User: How can a binder grip a site that mixes charged and polar loop residues with a tryptophan and a few leucines? The target is the tRNA lysidine(34) synthetase TilS from Vibrio.

Target sequence: RAIQTDTALLLPEQLGELTLSTNSEQATIAMPPHPELLRVTFNPEGLSAHPTTRNHSRKLKKLFQEYNVPSWLRRQIPILMYQDQVVAVGDLFVDQAFSGQDCELIWRKSL

Starting minibinder: SEEERLREFFELVKRDEEAAARFAIDFLRELGLYSEEVEAVIRRAFRNFAEEGEPEEAGEFVRWFRSIVERLARQ

Modelled complex:
């Protein structure tokens, strides 16, 4: 699903809203060269990421375990993608390759 | 008797996803917290727990459901 800056994306299945905010005091993400290629997915299968707070890249399945994400919640966490790369995973972490001060991914959960 | 209902719910969560979901939804109706939107969230979570959850996670799952009830009651 496509996402635009500073515009709330209504998530399916009552998951709330996702905003890529450029006016945040808590900016943590570097904007990629082609922001129009940013997409949101809920499928973590086969994806890997390198959180800024970790020394290694890992499969998202392992990262969910490390972040103590309950199994039944994993497929409802929005994943910000740039082409085939993970940029950020919900409110859990930002990938080291996309760390910066351009924007913040904000997930306003419904429940 | 609330302890008995909680124990019943805990066992249903582990063994019978459909019955557990009905129990949860009936409980929300009793409290006046039911809506179609809330039902959709509940059924998704119970389905996901049945498909992806481990039996030892049942306690955490029940606590998660209780946290949902508490948030709805504060609204």
């Amino acid at each position: 699903r496509a996402i635009q800056t500073d515009t709330a994306l209504l998530l399916p299945e009552q998951l709330g809203e996702l905003t890529l905010s450029t006016n945040s005091e808590q900016a943590t993400i570097a904007m990629p060269p082609h922001p129009e290629l940013l997409r949101v997915t809920f499928n973590p299968e086969g994806l890997s990421a390198h959180p800024t707070t970790r020394n290694h890249s890992r499969k998202l399945k392992k990262l969910f375990q490390e972040y103590n994400v309950p199994s039944w919640l994993r497929r409802q966490i929005p994943i910000l993608m740039y082409q085939d790369q993970v940029v950020a995973v919900g409110d859990l972490f930002v990938d080291q390759a996309f760390s910066g001060q351009d924007c913040e991914l904000i997930w306003r959960k419904s429940l | 008797s609330e302890e008995e209902r909680l124990r019943e719910f805990f066992e249903l969560v582990k063994r019978d996803e459909e019955a557990a979901a009905r129990f949860a939804i009936d409980f929300l109706r009793e409290l006046g917290l039911y809506s179609e939107e809330v039902e959709a969230v509940i059924r998704r979570a119970f389905r996901n727990f049945a498909e992806e959850g481990e039996p030892e996670e049942a306690g955490e799952f029940v606590r998660w459901f209780r946290s949902i009830v508490e948030r709805l009651a504060r609204q």

Model: It has to cover the nonpolar groups while offering partners to the polar ones it shields from water. All structures and binding effects here are predicted, not measured. At the start, binder helix 3 runs from the target's E13 and Q14 to its R75 and Q76, and joins helix 4 around the target's W72.

User: What does the first step, E52D in binder helix 3, do?

Model: It is predicted to be neutral, and is not kept. The shorter aspartate retains the salt bridge to the target's R75 but leaves its S71. Binder E51 gains a bridge to R75, while contacts with the target's W72 backbone and L73 go, so gains and losses may cancel.

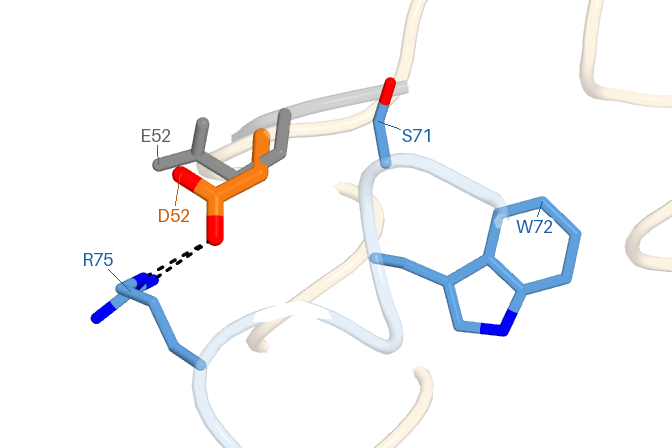
E52D near target S71, W72 and R75, with the old side chain gray, the new one orange and target residues blue. Each close-up shows one of several predicted models, with close polar atoms joined by dashes; the discussion ignores those that don't recur across predictions.

User: And A40I, in the same helix?

Model: The design is much more likely to bind, by the model, and becomes the best design so far. Alanine makes no lasting contact, whereas isoleucine rests against the target's E13 and Q14. Even polar side chains have nonpolar stems, and covering these probably outweighs the contacts lost with the target's W72 backbone and L73.

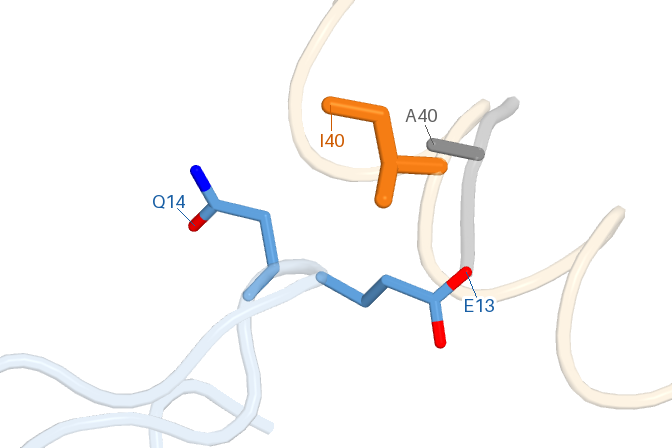
A40I beside target E13 and Q14.

User: What about R22E in helix 2, with I40A and F49L in helix 3?

Model: The set is predicted to be strongly deleterious. Alanine leaves the target's E13 and only grazes Q14. Binder position 22 has no steady contact either way, and L49 still meets the target's W72. Undoing the previous gain is the likely cause, though the other changes may contribute.

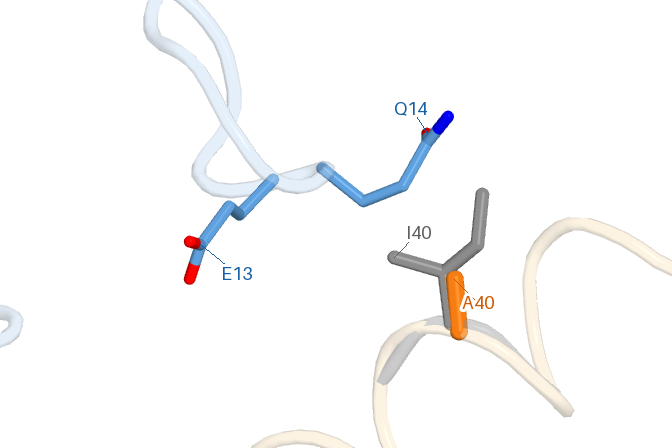
I40A beside target E13 and Q14.

User: Does R63E in helix 4 matter?

Model: By the model, binding is about as likely as before, so R63 stays. Neither side chain holds a contact with the target, which may be why reversing the charge is tolerated.

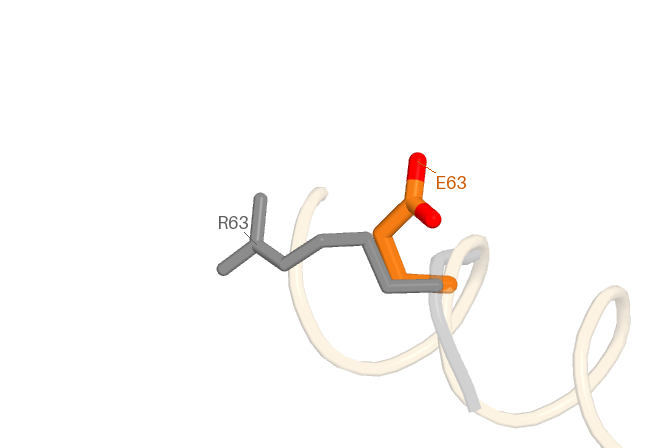
R63E, with no target residue near enough to draw.

User: How about A45Q and N48H in helix 3, with E60A in helix 4?

Model: Together they are predicted to be beneficial, and all three join I40 in the best design so far. Where alanine had no stable contact, the amide of Q45 hydrogen-bonds to the target's W72 and Q76. H48 extends asparagine's packing from the target's W72 to R75 and Q76, and A60 touches W72 where glutamate touched the target's P70. Binder R44 gains a hydrogen bond to the target's Q14 backbone, while binder E52 loses one to its S71. No single change can take the credit.

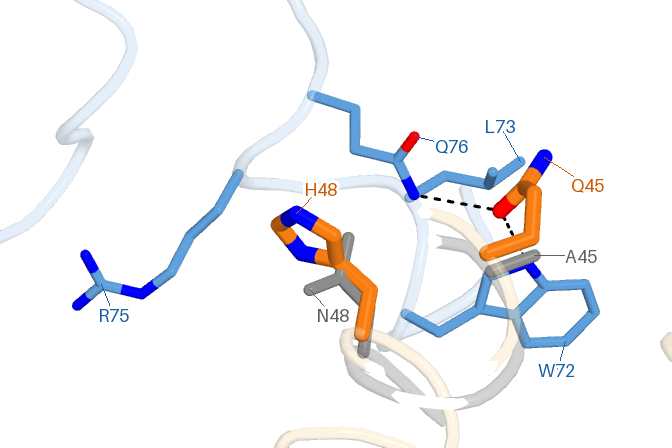
N48H and A45Q among target W72, L73, R75 and Q76.

User: What happens with E37N and I40L in helix 3, plus E57L in helix 4?

Model: Binding becomes much less likely, by the model. The binder cannot be placed reliably, so its new contacts are unknown. Previously E37 and I40 lay against the target's Q14, and E57 hydrogen-bonded to its S71. A leucine side chain cannot make such bonds, which is one possible cause.

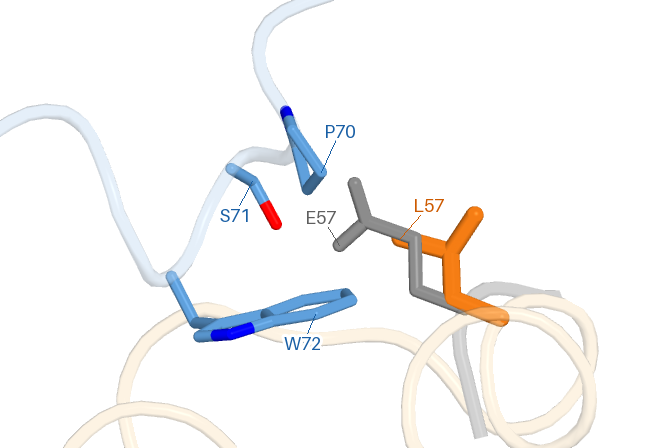
E57L near target P70, S71 and W72.

User: And I40A alone?

Model: This change is predicted to be strongly deleterious. Packing against the target's E13 and Q14 dwindles to a faint touch on Q14. Binder E37 and R44 also lose contacts with Q14, and binder H48 with the target's R75, suggesting that isoleucine helps seat the whole helix.

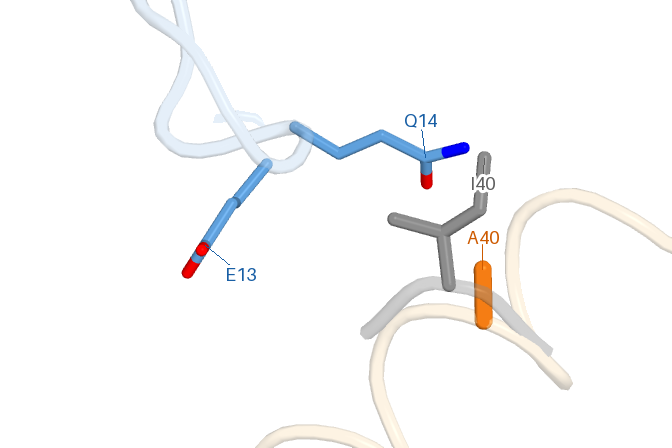
I40A next to target E13 and Q14.

User: What of I40V and R47H in helix 3, with E54R in the following loop?

Model: That design is much less likely to bind, by the model. Valine, one carbon smaller than isoleucine, keeps no steady contact, and H47 loses arginine's salt bridge to the target's E13. Binder position 54 only brushes the target's S71 either way. Binder R44 also loses hydrogen bonds, so the trouble probably lies along helix 3.

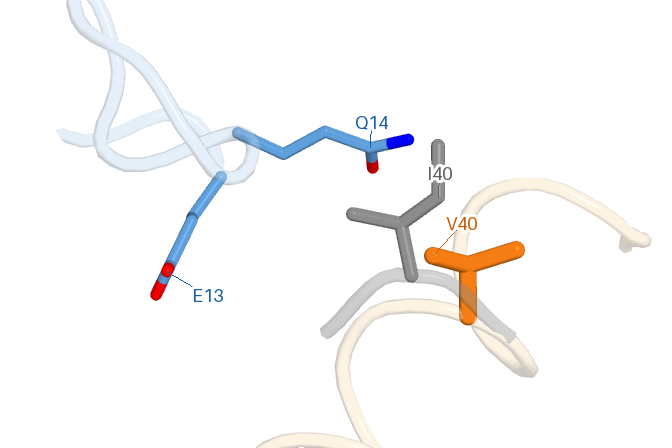
I40V beside target E13 and Q14.

User: Suppose the step is R44K and E52K in helix 3, with E54D?

Model: It is predicted to be highly deleterious, and no dependable arrangement of the complex emerges. R44 had hydrogen-bonded to the target's Q76 and its E13 and Q14 backbone, a network lysine may struggle to reproduce. E52K also puts a positive charge where glutamate paired with the target's R75. Either could matter.

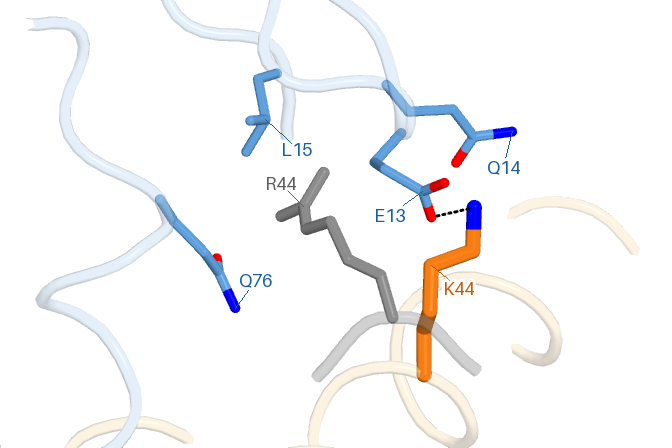
R44K near target E13, Q14, L15 and Q76.

User: How does E37L fare?

Model: By the model, it makes binding much less likely. Leucine meets the target's Q14, as glutamate did, so that contact does not explain the result. However, binder I40 loses the target's E13 and Q14, and binder R44 its L15, hinting that the helix shifts.

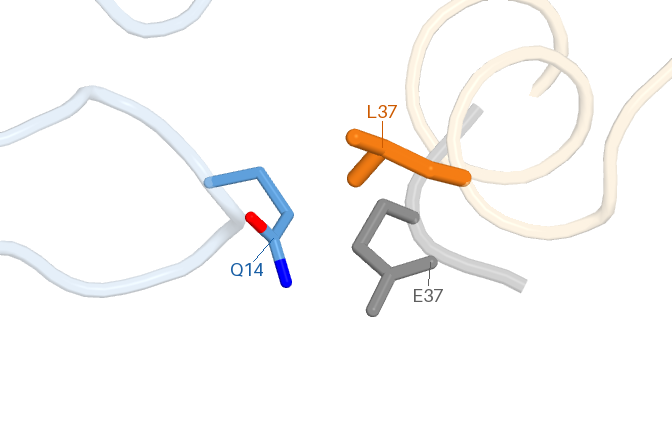
E37L beside target Q14.

User: What about R44K, Q45I and A60E?

Model: This combination is predicted to be strongly deleterious. Lysine forms a salt bridge with the target's E13 but lacks arginine's hydrogen bonds to the backbone and Q76. I45 touches the target's W72 without glutamine's hydrogen bonds, and E60 touches it as alanine did. Binder I40 and R47 lose their contacts too. Added packing by binder W64 apparently cannot compensate.

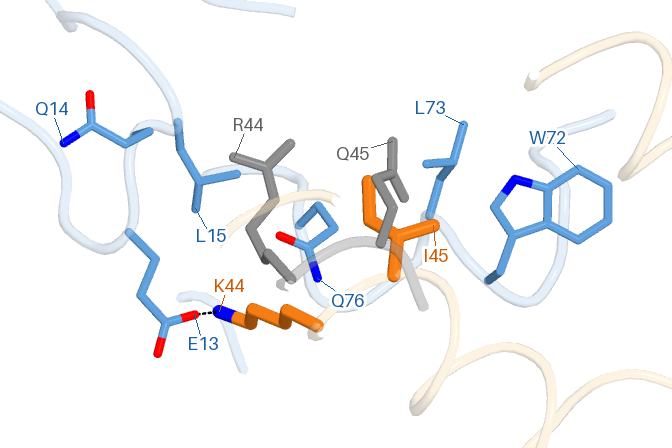
R44K and Q45I among target E13, Q14, L15, W72, L73 and Q76.

User: And V38A, I40N and R44K, all in helix 3?

Model: The variant is far less likely to bind, by the model. Binder position 38 just skims the target's L111 before and after. Polar N40 scarcely reaches the target's Q14, while K44 holds its E13 but loses Q14, L15 and Q76. Those two changes are the likelier causes.

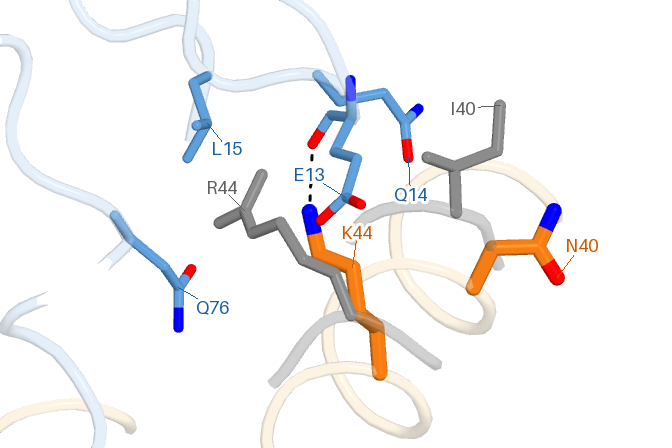
R44K and I40N near target E13, Q14, L15 and Q76.

User: What do I40T, R44K and E54N do together?

Model: They are predicted to be severely deleterious. With no trustworthy placement, there are no new contacts to compare. I40 and R44 both lay against the target's E13 and Q14, so replacing both may loosen the hold on that loop.

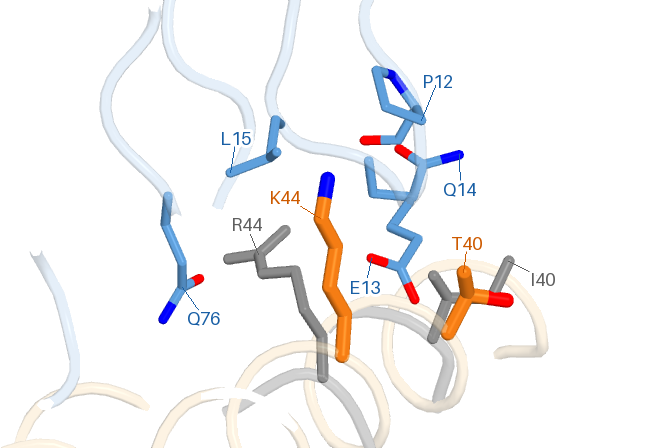
R44K and I40T, overlaid on the earlier design's pose, near target P12, E13, Q14, L15 and Q76.

User: How about E52A, with F61Y and R71K in helix 4?

Model: Binding is much less likely, by the model. A52 touches the target's W72 but gives up the salt bridge to its R75. Y61 and K71 preserve contacts with the target's W72 and L111, respectively, yet binder E37 and I40 disengage. The lost bridge may contribute, but this step cannot separate the three changes.

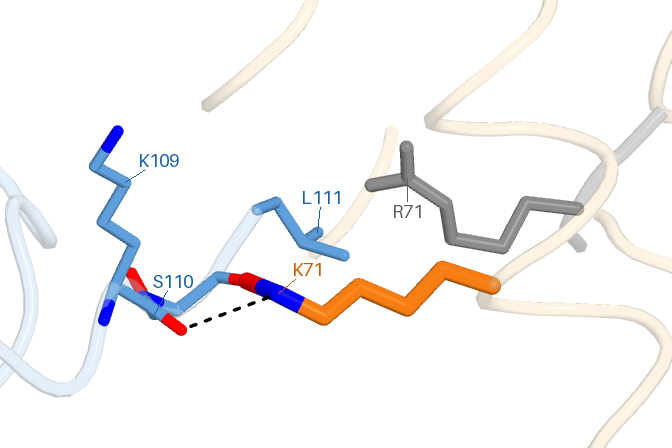
R71K near target K109, S110 and L111.

User: What does R44N do by itself?

Model: It is predicted to be strongly deleterious. Asparagine still touches the target's E13, but the backbone hydrogen bonds and contacts with L15 and Q76 vanish. Binder H48 and E52 also lose the target's R75. Arginine's length and broad, hydrogen-donating tip seem necessary to span this part of the site.

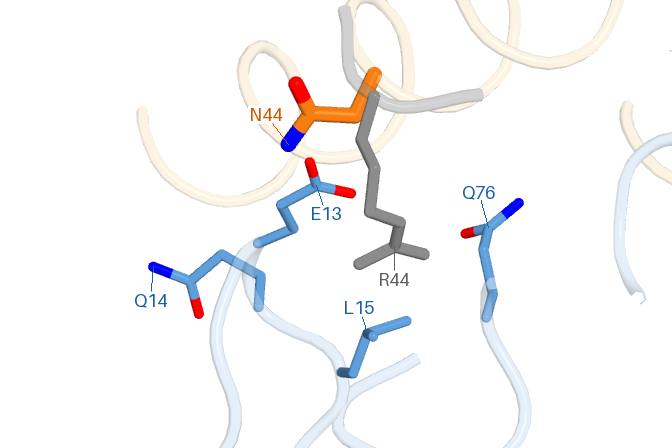
R44N near target E13, Q14, L15 and Q76.

User: And F61I?

Model: The design is much less likely to bind, by the model. Both side chains contact the target's W72, but binder E37, I40 and R44 lose contacts at its E13 and Q14. Perhaps the flat phenylalanine ring sets an orientation that branched isoleucine does not.

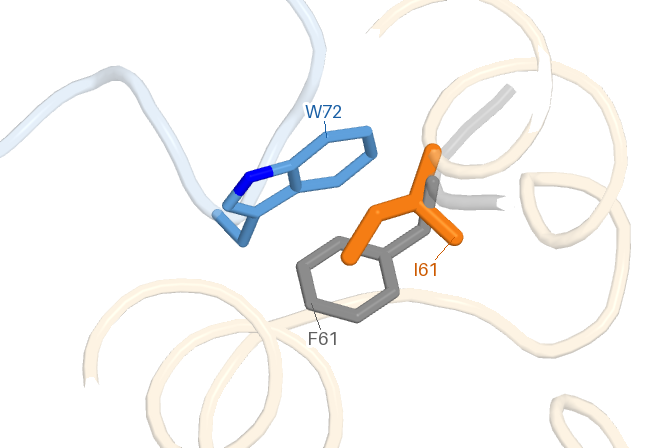
F61I beside target W72.

User: Which design is best overall?

Model: The one carrying A40I, A45Q, N48H and E60A, which is much more likely to bind than the start, by the model.

Its sequence: SEEERLREFFELVKRDEEAAARFAIDFLRELGLYSEEVEIVIRRQFRHFAEEGEPEEAGAFVRWFRSIVERLARQ

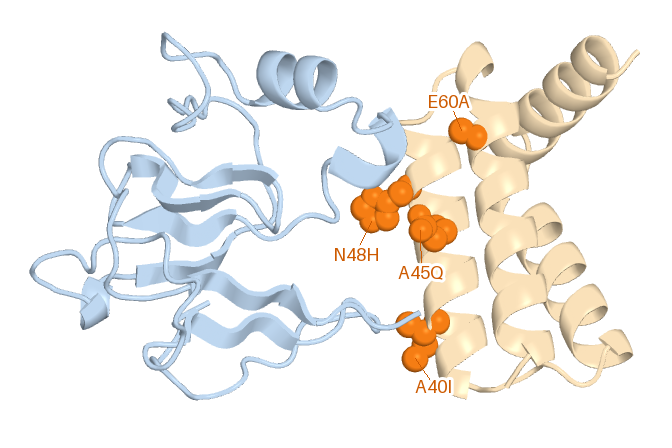
The final complex, with the target pale blue, the binder pale orange and side chains that differ from the start as orange spheres.

User: So what does this target want from a binder?

Model: Along the target's E13 to L15 loop, the predictions favor isoleucine at binder position 40 for nonpolar packing, glutamate at 37, and arginine at 44 to link the loop's backbone to the target's Q76. Against the target's W72, they favor phenylalanine at 61. Single changes support each of these.

Binder Q45, H48 and A60 are favored as a group around the target's W72, R75 and Q76. Less directly, the predictions support binder R47 opposite the target's E13, an acidic residue at 52 opposite its R75, and E57 hydrogen-bonding to its S71.

They disfavor smaller side chains at binder position 40, asparagine at 44, leucine at 37 and isoleucine at 61. Lysine at 44 also fares poorly, though it appears only alongside other changes. A replacement that keeps its own contact can still cost its neighbors theirs.